Target, a DUF5655 domain-containing protein from Micrococcaceae: MVSVDAQQLFPGALMEIYDVLSARMSGLGSDIVEEFSRTQVSYGAARKFTWLTPISKSKALLTMDMWEEHHGSFVRDIIRFRHDKYTHQVEVRTAADIESVAALGWFEDSAAWGRKQR

Starting nanobody binder, numbered sequentially along the chain: EVQLVESGGGVVQPGGSLRLSCAASGFTFSKYLMYWYRQAAGIERELIASILNSGLIFYVDSVKGRFTISRDNSENTMYLQMNSLRAEDTGLYYCTALGVRRSGGGKTFEDYWGQGTLVTVSS

The predicted pose of the binder on its target:
Amino acid sequence: MVSVDAQQLFPGALMEIYDVLSARMSGLGSDIVEEFSRTQVSYGAARKFTWLTPISKSKALLTMDMWEEHHGSFVRDIIRFRHDKYTHQVEVRTAADIESVAALGWFEDSAAWGRKQR
Amino acid sequence: EVQLVESGGGVVQPGGSLRLSCAASGFTFSKYLMYWYRQAAGIERELIASILNSGLIFYVDSVKGRFTISRDNSENTMYLQMNSLRAEDTGLYYCTALGVRRSGGGKTFEDYWGQGTLVTVSS
């Protein structure tokens, strides 16, 4: 099974969160590949770098691998893997949260990690 | 044929106000994510505000509290009310529309831009 329907994974209020993320990811370049699993959507280039995972009917977890730590009070957790991977997790309740992350340039930073471009 | 036409730009003094309009045609306006971007000379375009098809609104911090975005789906028009204008607000203001279409296992993004309307805040 290759794909799960976006409506199945992101029903109701989650669909707008997914749509805005998907649009931002598409804007990063034609090398960005979107892939659905049973539990999440992922975005990759040379490697996967950003994920969106439903955690309730109205909330999702945004996960971003980046070269460096980026701080903000809205960041739920940062997981360090040596000096070359920092996994950031942000709880997302509305599509405006996606736009806030986009305005910080973090999707570009995550894509740079996914492209292996320091 | 898709068209986005901005209007309402002009020259104002610091502290002044302008109201920008974006008239849209050639697509189902209510189904598109709508944005205002601006571009000052020598700088990359920057997002300043968005209004989603649900009515959800986002502003970047530099304009929050001063600018108000709105849309009228019956008139196919988006607006940007700009109050308390500052010199750093000077630039070319673009209206943009982004649509996401899904068909089978694929999707298509439609990204449309207007030509821009110039806002000059001069002392």

Nothing here is measured; all structures and binding effects are computed predictions.

The first mutant carries L33F in CDR1. The starting design cannot be placed reliably on the target, so the leucine's contacts are unknown. The swap tightens the binder's predicted grip by a wide margin. F33 rests against D19 and V20 on a target helix, where a broad, nonpolar ring probably seats better than a branched chain. This mutant becomes the parent, the design on which further swaps are made.

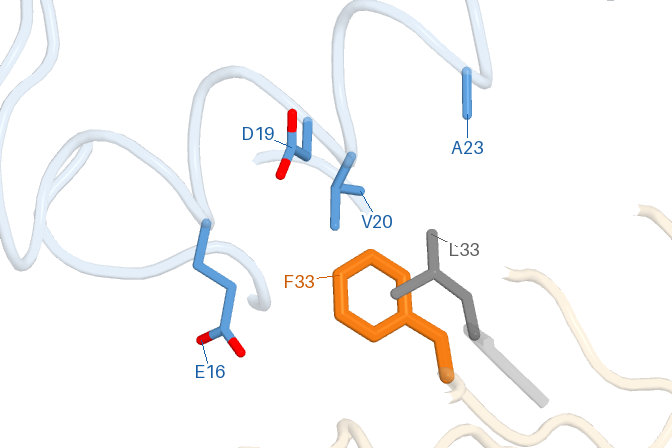
L33F near target E16, D19, V20 and A23, with the old side chain gray, the new one orange and target residues blue. Here and below, any dashes link polar atoms that lie close in one sampled model; the discussion ignores those that don't recur across predictions.

Next is L56S in CDR2, where the leucine lies against target T94, A95 and A96. With the serine present, the modelled hold stays about the same. S56 hydrogen-bonds to the backbone of target A96, the binder's S54 backbone bonds to target E16, and binder F58 reaches target A96. These gains seem to balance the lost leucine packing, and the parent is unchanged.

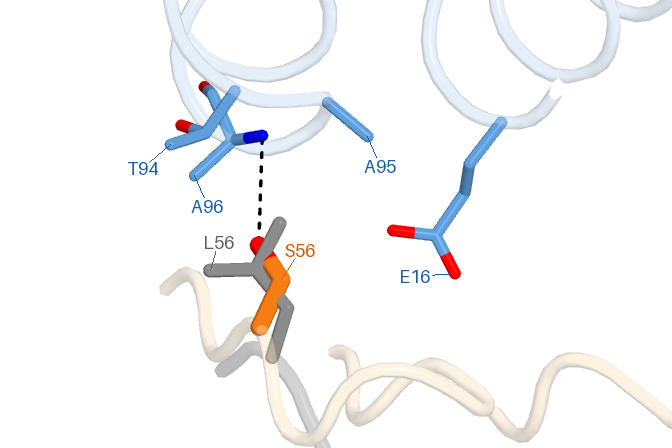
L56S beside target T94, A95 and A96.

D111Y replaces a CDR3 aspartate that has no lasting contact with the target. In terms of predicted binding, it makes the mutant superior to the parent. Y111 hydrogen-bonds to the backbone of target A23, while binder L98 settles against that alanine and binder F58 against target A96. The longer side chain likely spans a gap that aspartate cannot. D111Y joins L33F in the parent.

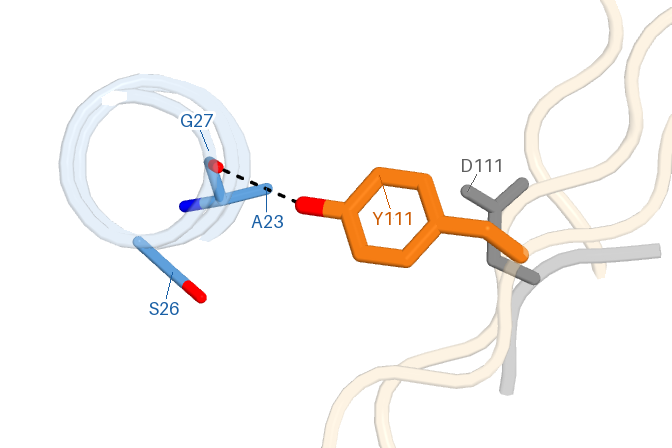
D111Y with target A23, S26 and G27.

F33Y and L56D come together. In the parent, F33 touches target D19 and V20, and L56 touches target T94, A95 and A96. With both swaps in place, the binder roughly matches the parent in the calculation. Y33 adds contact with target E16 and a hydrogen bond to D19, and D56 bonds to target T94 and the A96 backbone. Binder L47 meets target E99, but F58 leaves target A103, and L98 and Y111 lose their links to target A23. Gains and losses may cancel, and neither swap is kept.

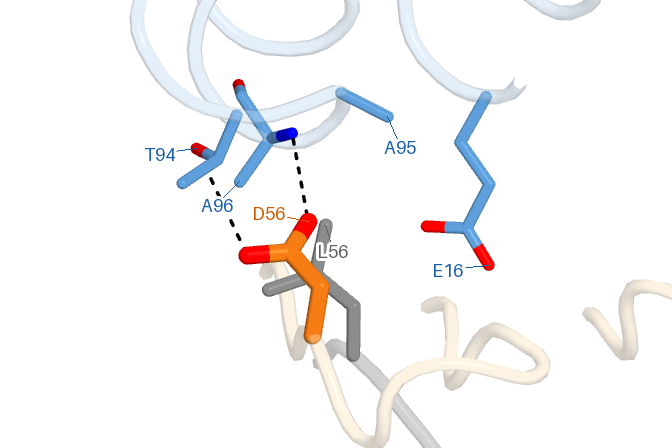
L56D among target E16, T94, A95 and A96.

L56S returns on the parent that now has Y111, again removing the leucine from target T94, A95 and A96. In this model, it appears to leave the binder little better or worse at binding. S56 bonds to the backbone of target A96 as before, and the binder's N53 backbone bonds to target E16, while L98 and Y111 give up their contacts with target A23. Position 56 apparently does not need hydrophobic bulk. The parent stands.

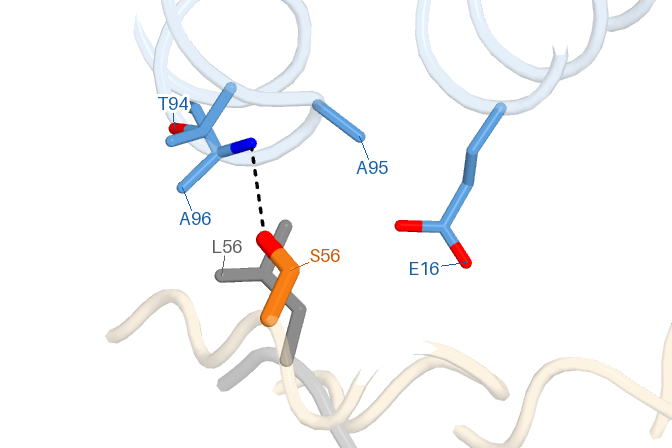
L56S shown with target E16, T94, A95 and A96.

L52S shortens a CDR2 leucine that leans on target E16. Compared with the parent, it is predicted to reduce affinity. S52 hydrogen-bonds to that glutamate, but binder L56 slips off target A95 and A96, and binder K107 loses its bond to target S22. In this background, the new bond seems not to repay the disturbance elsewhere. The parent keeps L52.

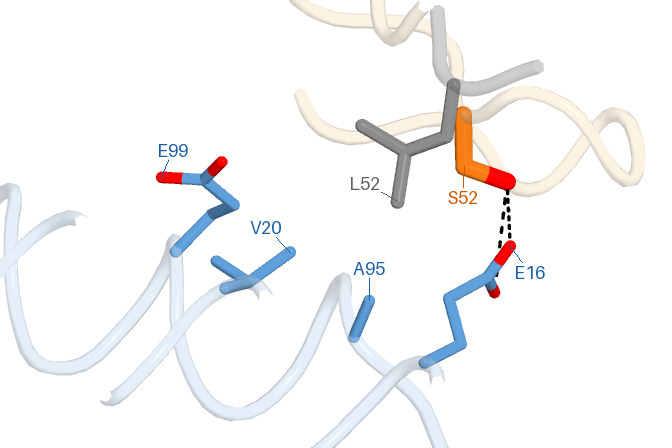
L52S near target E16, V20, A95 and E99.

The binder is next altered by Y35F, at a CDR1 tyrosine that both lies against target E99 and hydrogen-bonds to it. Its computed grip is thereby greatly loosened. F35 only grazes target R24 and E99. Since the swap removes just the hydroxyl, the bond from that group to the carboxylate is probably an anchor of the interface. Y35 stays.

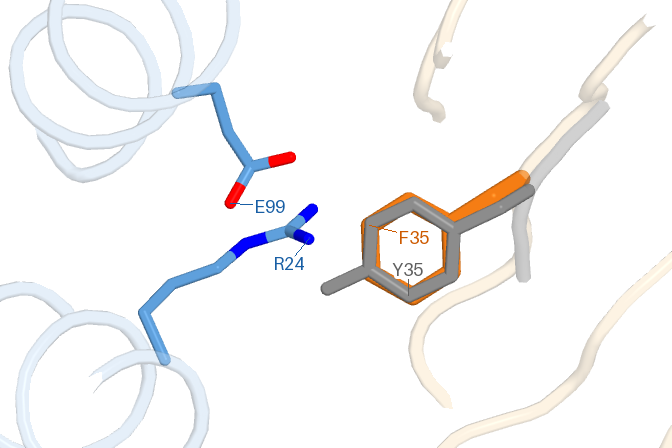
Y35F with target R24 and E99.

F58Y is paired with R102K. In CDR2, F58 lies across target A96, E99, S100 and A103, and in CDR3, R102 forms a salt bridge with target D19. When both swaps are present, the binder's hold is expected to weaken sharply. No reliable pose emerges, so there are no new contacts to read. The added hydroxyl may fit poorly against the helix, or lysine may fail to reproduce arginine's reach, but the pair does not separate these possibilities. Both are dropped.

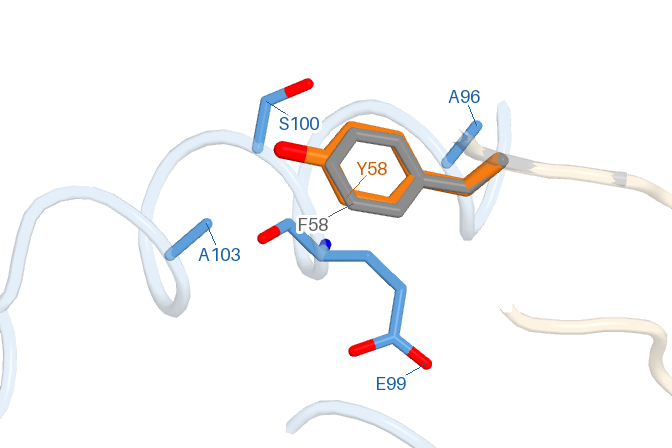
F58Y, laid onto the parent's pose, with target A96, E99, S100 and A103.

I57Y and K107R change a CDR2 residue that only brushes target A96 and a CDR3 lysine that hydrogen-bonds to target Y18 and S22 and pairs with the charge of E34. In terms of modelled binding, the swaps make the binder inferior to the parent. Y57 remains marginal, and R107 keeps the lysine's partners while adding packing against target Y18. Binder F58 loses target A96, however, and binder V100 loses target D19. Extra bulk at either position may shift the fit, and neither swap is retained.

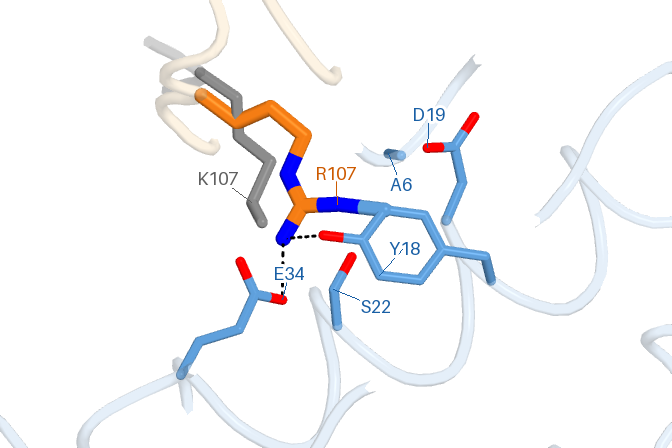
K107R beside target Y18, S22 and E34.

F33Y is now combined with F58E, changing the ring on target D19 and V20 and the ring across target A96, E99, S100 and A103. With these in place, the binder is predicted to underperform the parent badly, and its position on the target becomes uncertain. A plausible cause is that E58 gives up aromatic packing and brings a negative charge near target E99, though this mutant alone cannot assign the loss. The parent is unchanged.

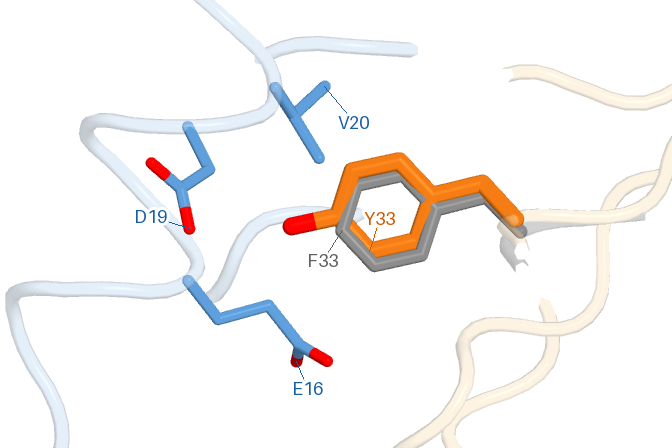
F33Y, laid onto the parent's pose, with target E16, D19 and V20.

F33Y alone adds a hydroxyl to the ring that touches target D19 and V20. In this model, it appears to leave the binder worse at binding. Y33 keeps both contacts and hydrogen-bonds to target D19, but binder F58 loses target A96. The bond may not cover the cost of taking a polar group out of water. By comparison, L56D seems to offset this swap in the earlier pair, whereas F58E seems to deepen the loss. F33 stays.

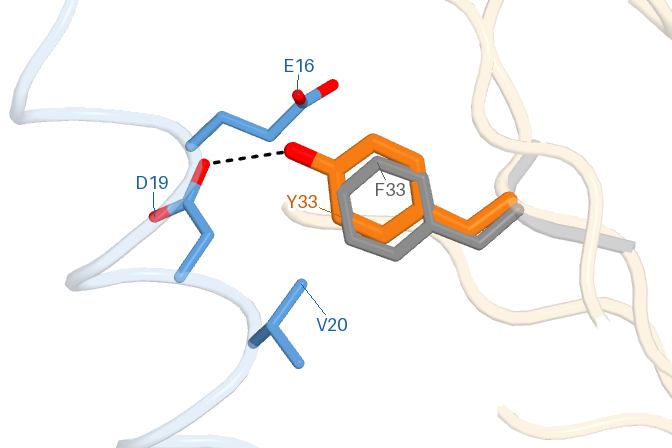
F33Y against target E16, D19 and V20.

R102M replaces the arginine that forms a salt bridge with target D19. Relative to the parent, it is predicted to lower affinity. M102 finds no stable partner. Binder K107 picks up a salt bridge to target D19 but loses its hydrogen bonds to target Y18 and S22. The aspartate seems to need a positive partner, and borrowing the lysine appears to be a poor substitute. R102 is retained.

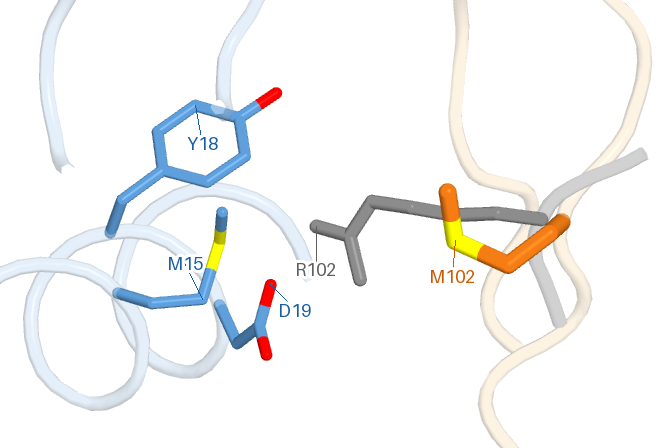
R102M near target M15, Y18 and D19.

L98Y enlarges a CDR3 residue that sits on target A23. The binder's modelled grip becomes far looser. Y98 still touches that alanine, binder L52 gains target V20, and Y111 bonds to the backbone of target G27. Meanwhile binder L56, F58 and V100 lose target T94, A96 and D19, respectively. The larger ring probably wedges the binder out of its preferred position, and the swap is discarded.

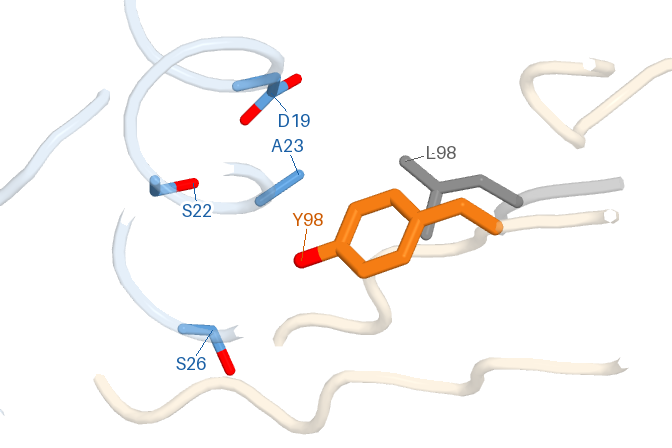
L98Y with target D19, S22, A23 and S26.

L52S and L56S are made together, removing the leucine on target E16 and the leucine on target T94, A95 and A96. Provided both are present, the binder's hold is predicted to tighten. S52 hydrogen-bonds to target E16 and S56 to the backbone of target A96, although binder Y37 loses a bond to target R24. On this same parent, L52S alone ranks worse and L56S alone about even, so the benefit depends on the combination. Perhaps CDR2 can settle into its polar contacts only when both bulky side chains are gone. Both swaps enter the parent.

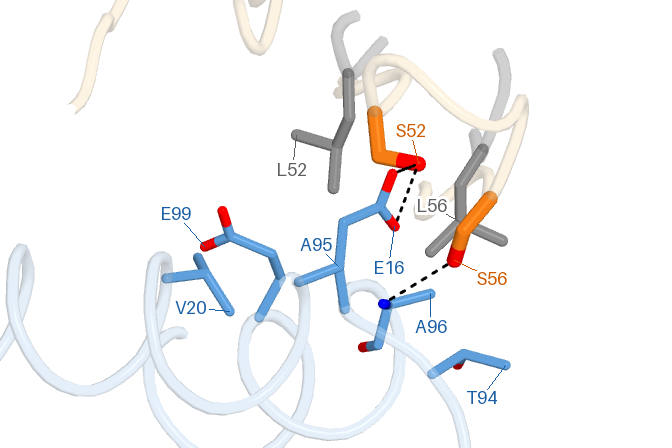
L52S and L56S with target E16, T94, A95 and A96.

F33M is paired with F109R. In the new parent, F33 touches target E16 and D19, and F109 in CDR3 covers target S22, A23 and S26. For binding the target, the calculation ranks this mutant below the parent. M33 touches target V20 instead. R109 hydrogen-bonds to target S22 and S26 and still lies against S22 and A23, while binder Y35 loses its packing on target E99. Losing either flat ring could outweigh the added bonds, and neither swap is kept.

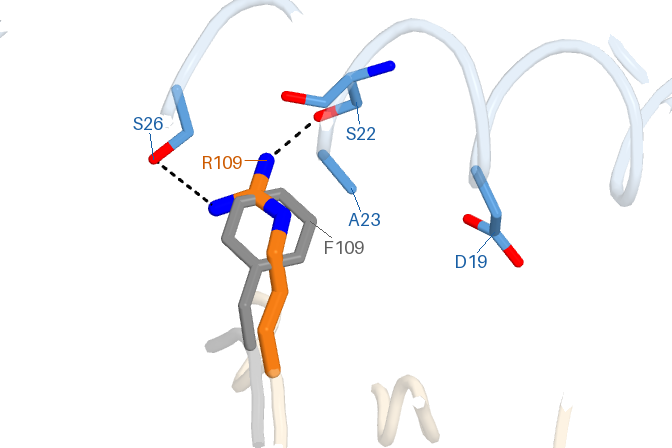
F109R beside target D19, S22, A23 and S26.

F33H puts a smaller, polar ring where phenylalanine meets target E16 and D19. With it in place, the binder falls far short of the parent in predicted binding. H33 touches target E16 and V20, a change in contacts too modest to explain so large a drop. Taken with the leucine, tyrosine and methionine variants, it suggests that this position favors a side chain that is both aromatic and nonpolar. F33 remains.

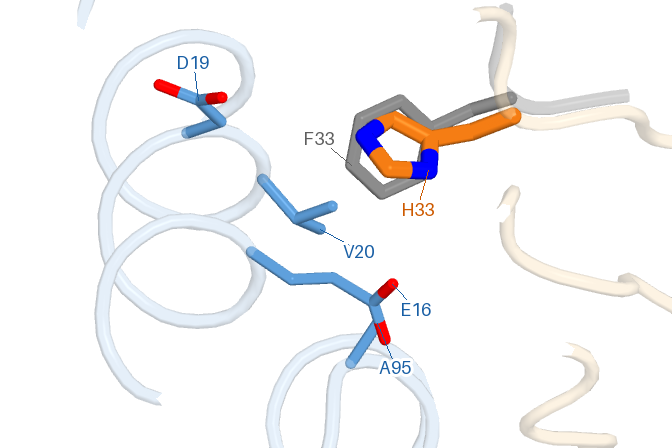
F33H near target E16, D19, V20 and A95.

The highest-ranked design of the series carries L33F, L52S, L56S and D111Y. It is predicted to bind far better than the start, and its interface is modelled with confidence.

Final sequence: EVQLVESGGGVVQPGGSLRLSCAASGFTFSKYFMYWYRQAAGIERELIASISNSGSIFYVDSVKGRFTISRDNSENTMYLQMNSLRAEDTGLYYCTALGVRRSGGGKTFEYYWGQGTLVTVSS

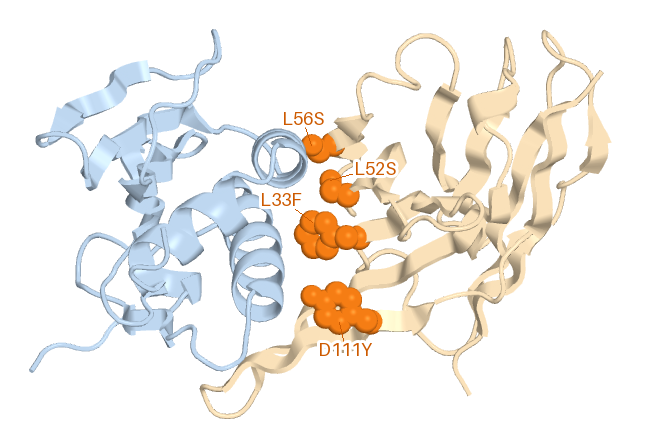
The whole final complex, with the target pale blue, the binder pale orange and the side chains changed by L33F, L52S, L56S and D111Y as orange spheres.

The predictions favor a binder that spans two helical stretches of this target, M15 to S26 and A95 to A103. On the first, they favor phenylalanine at binder position 33, against target E16 and D19. CDR3 supplies positive charges, with R102 at target D19 and K107 reaching target Y18, S22 and the strand residue E34. Binder L98 and F109 provide nonpolar cover around target A23, and tyrosine at 111 reaches that alanine's backbone. On the second stretch, the favored residues are binder Y35, with its hydroxyl on target E99, and probably F58, which is only ever changed alongside another swap. In CDR2, small hydrogen-bonding serines at 52 and 56 are favored as a pair, serving target E16 and the A96 backbone.

The predictions disfavor polar rings at binder position 33, removing the hydroxyl at 35 or the charge at 102, a bulky ring at 98, and serine at 52 while 56 is still leucine. They also give little reason to accept a new hydrogen bond when it comes at the cost of packing elsewhere in the interface.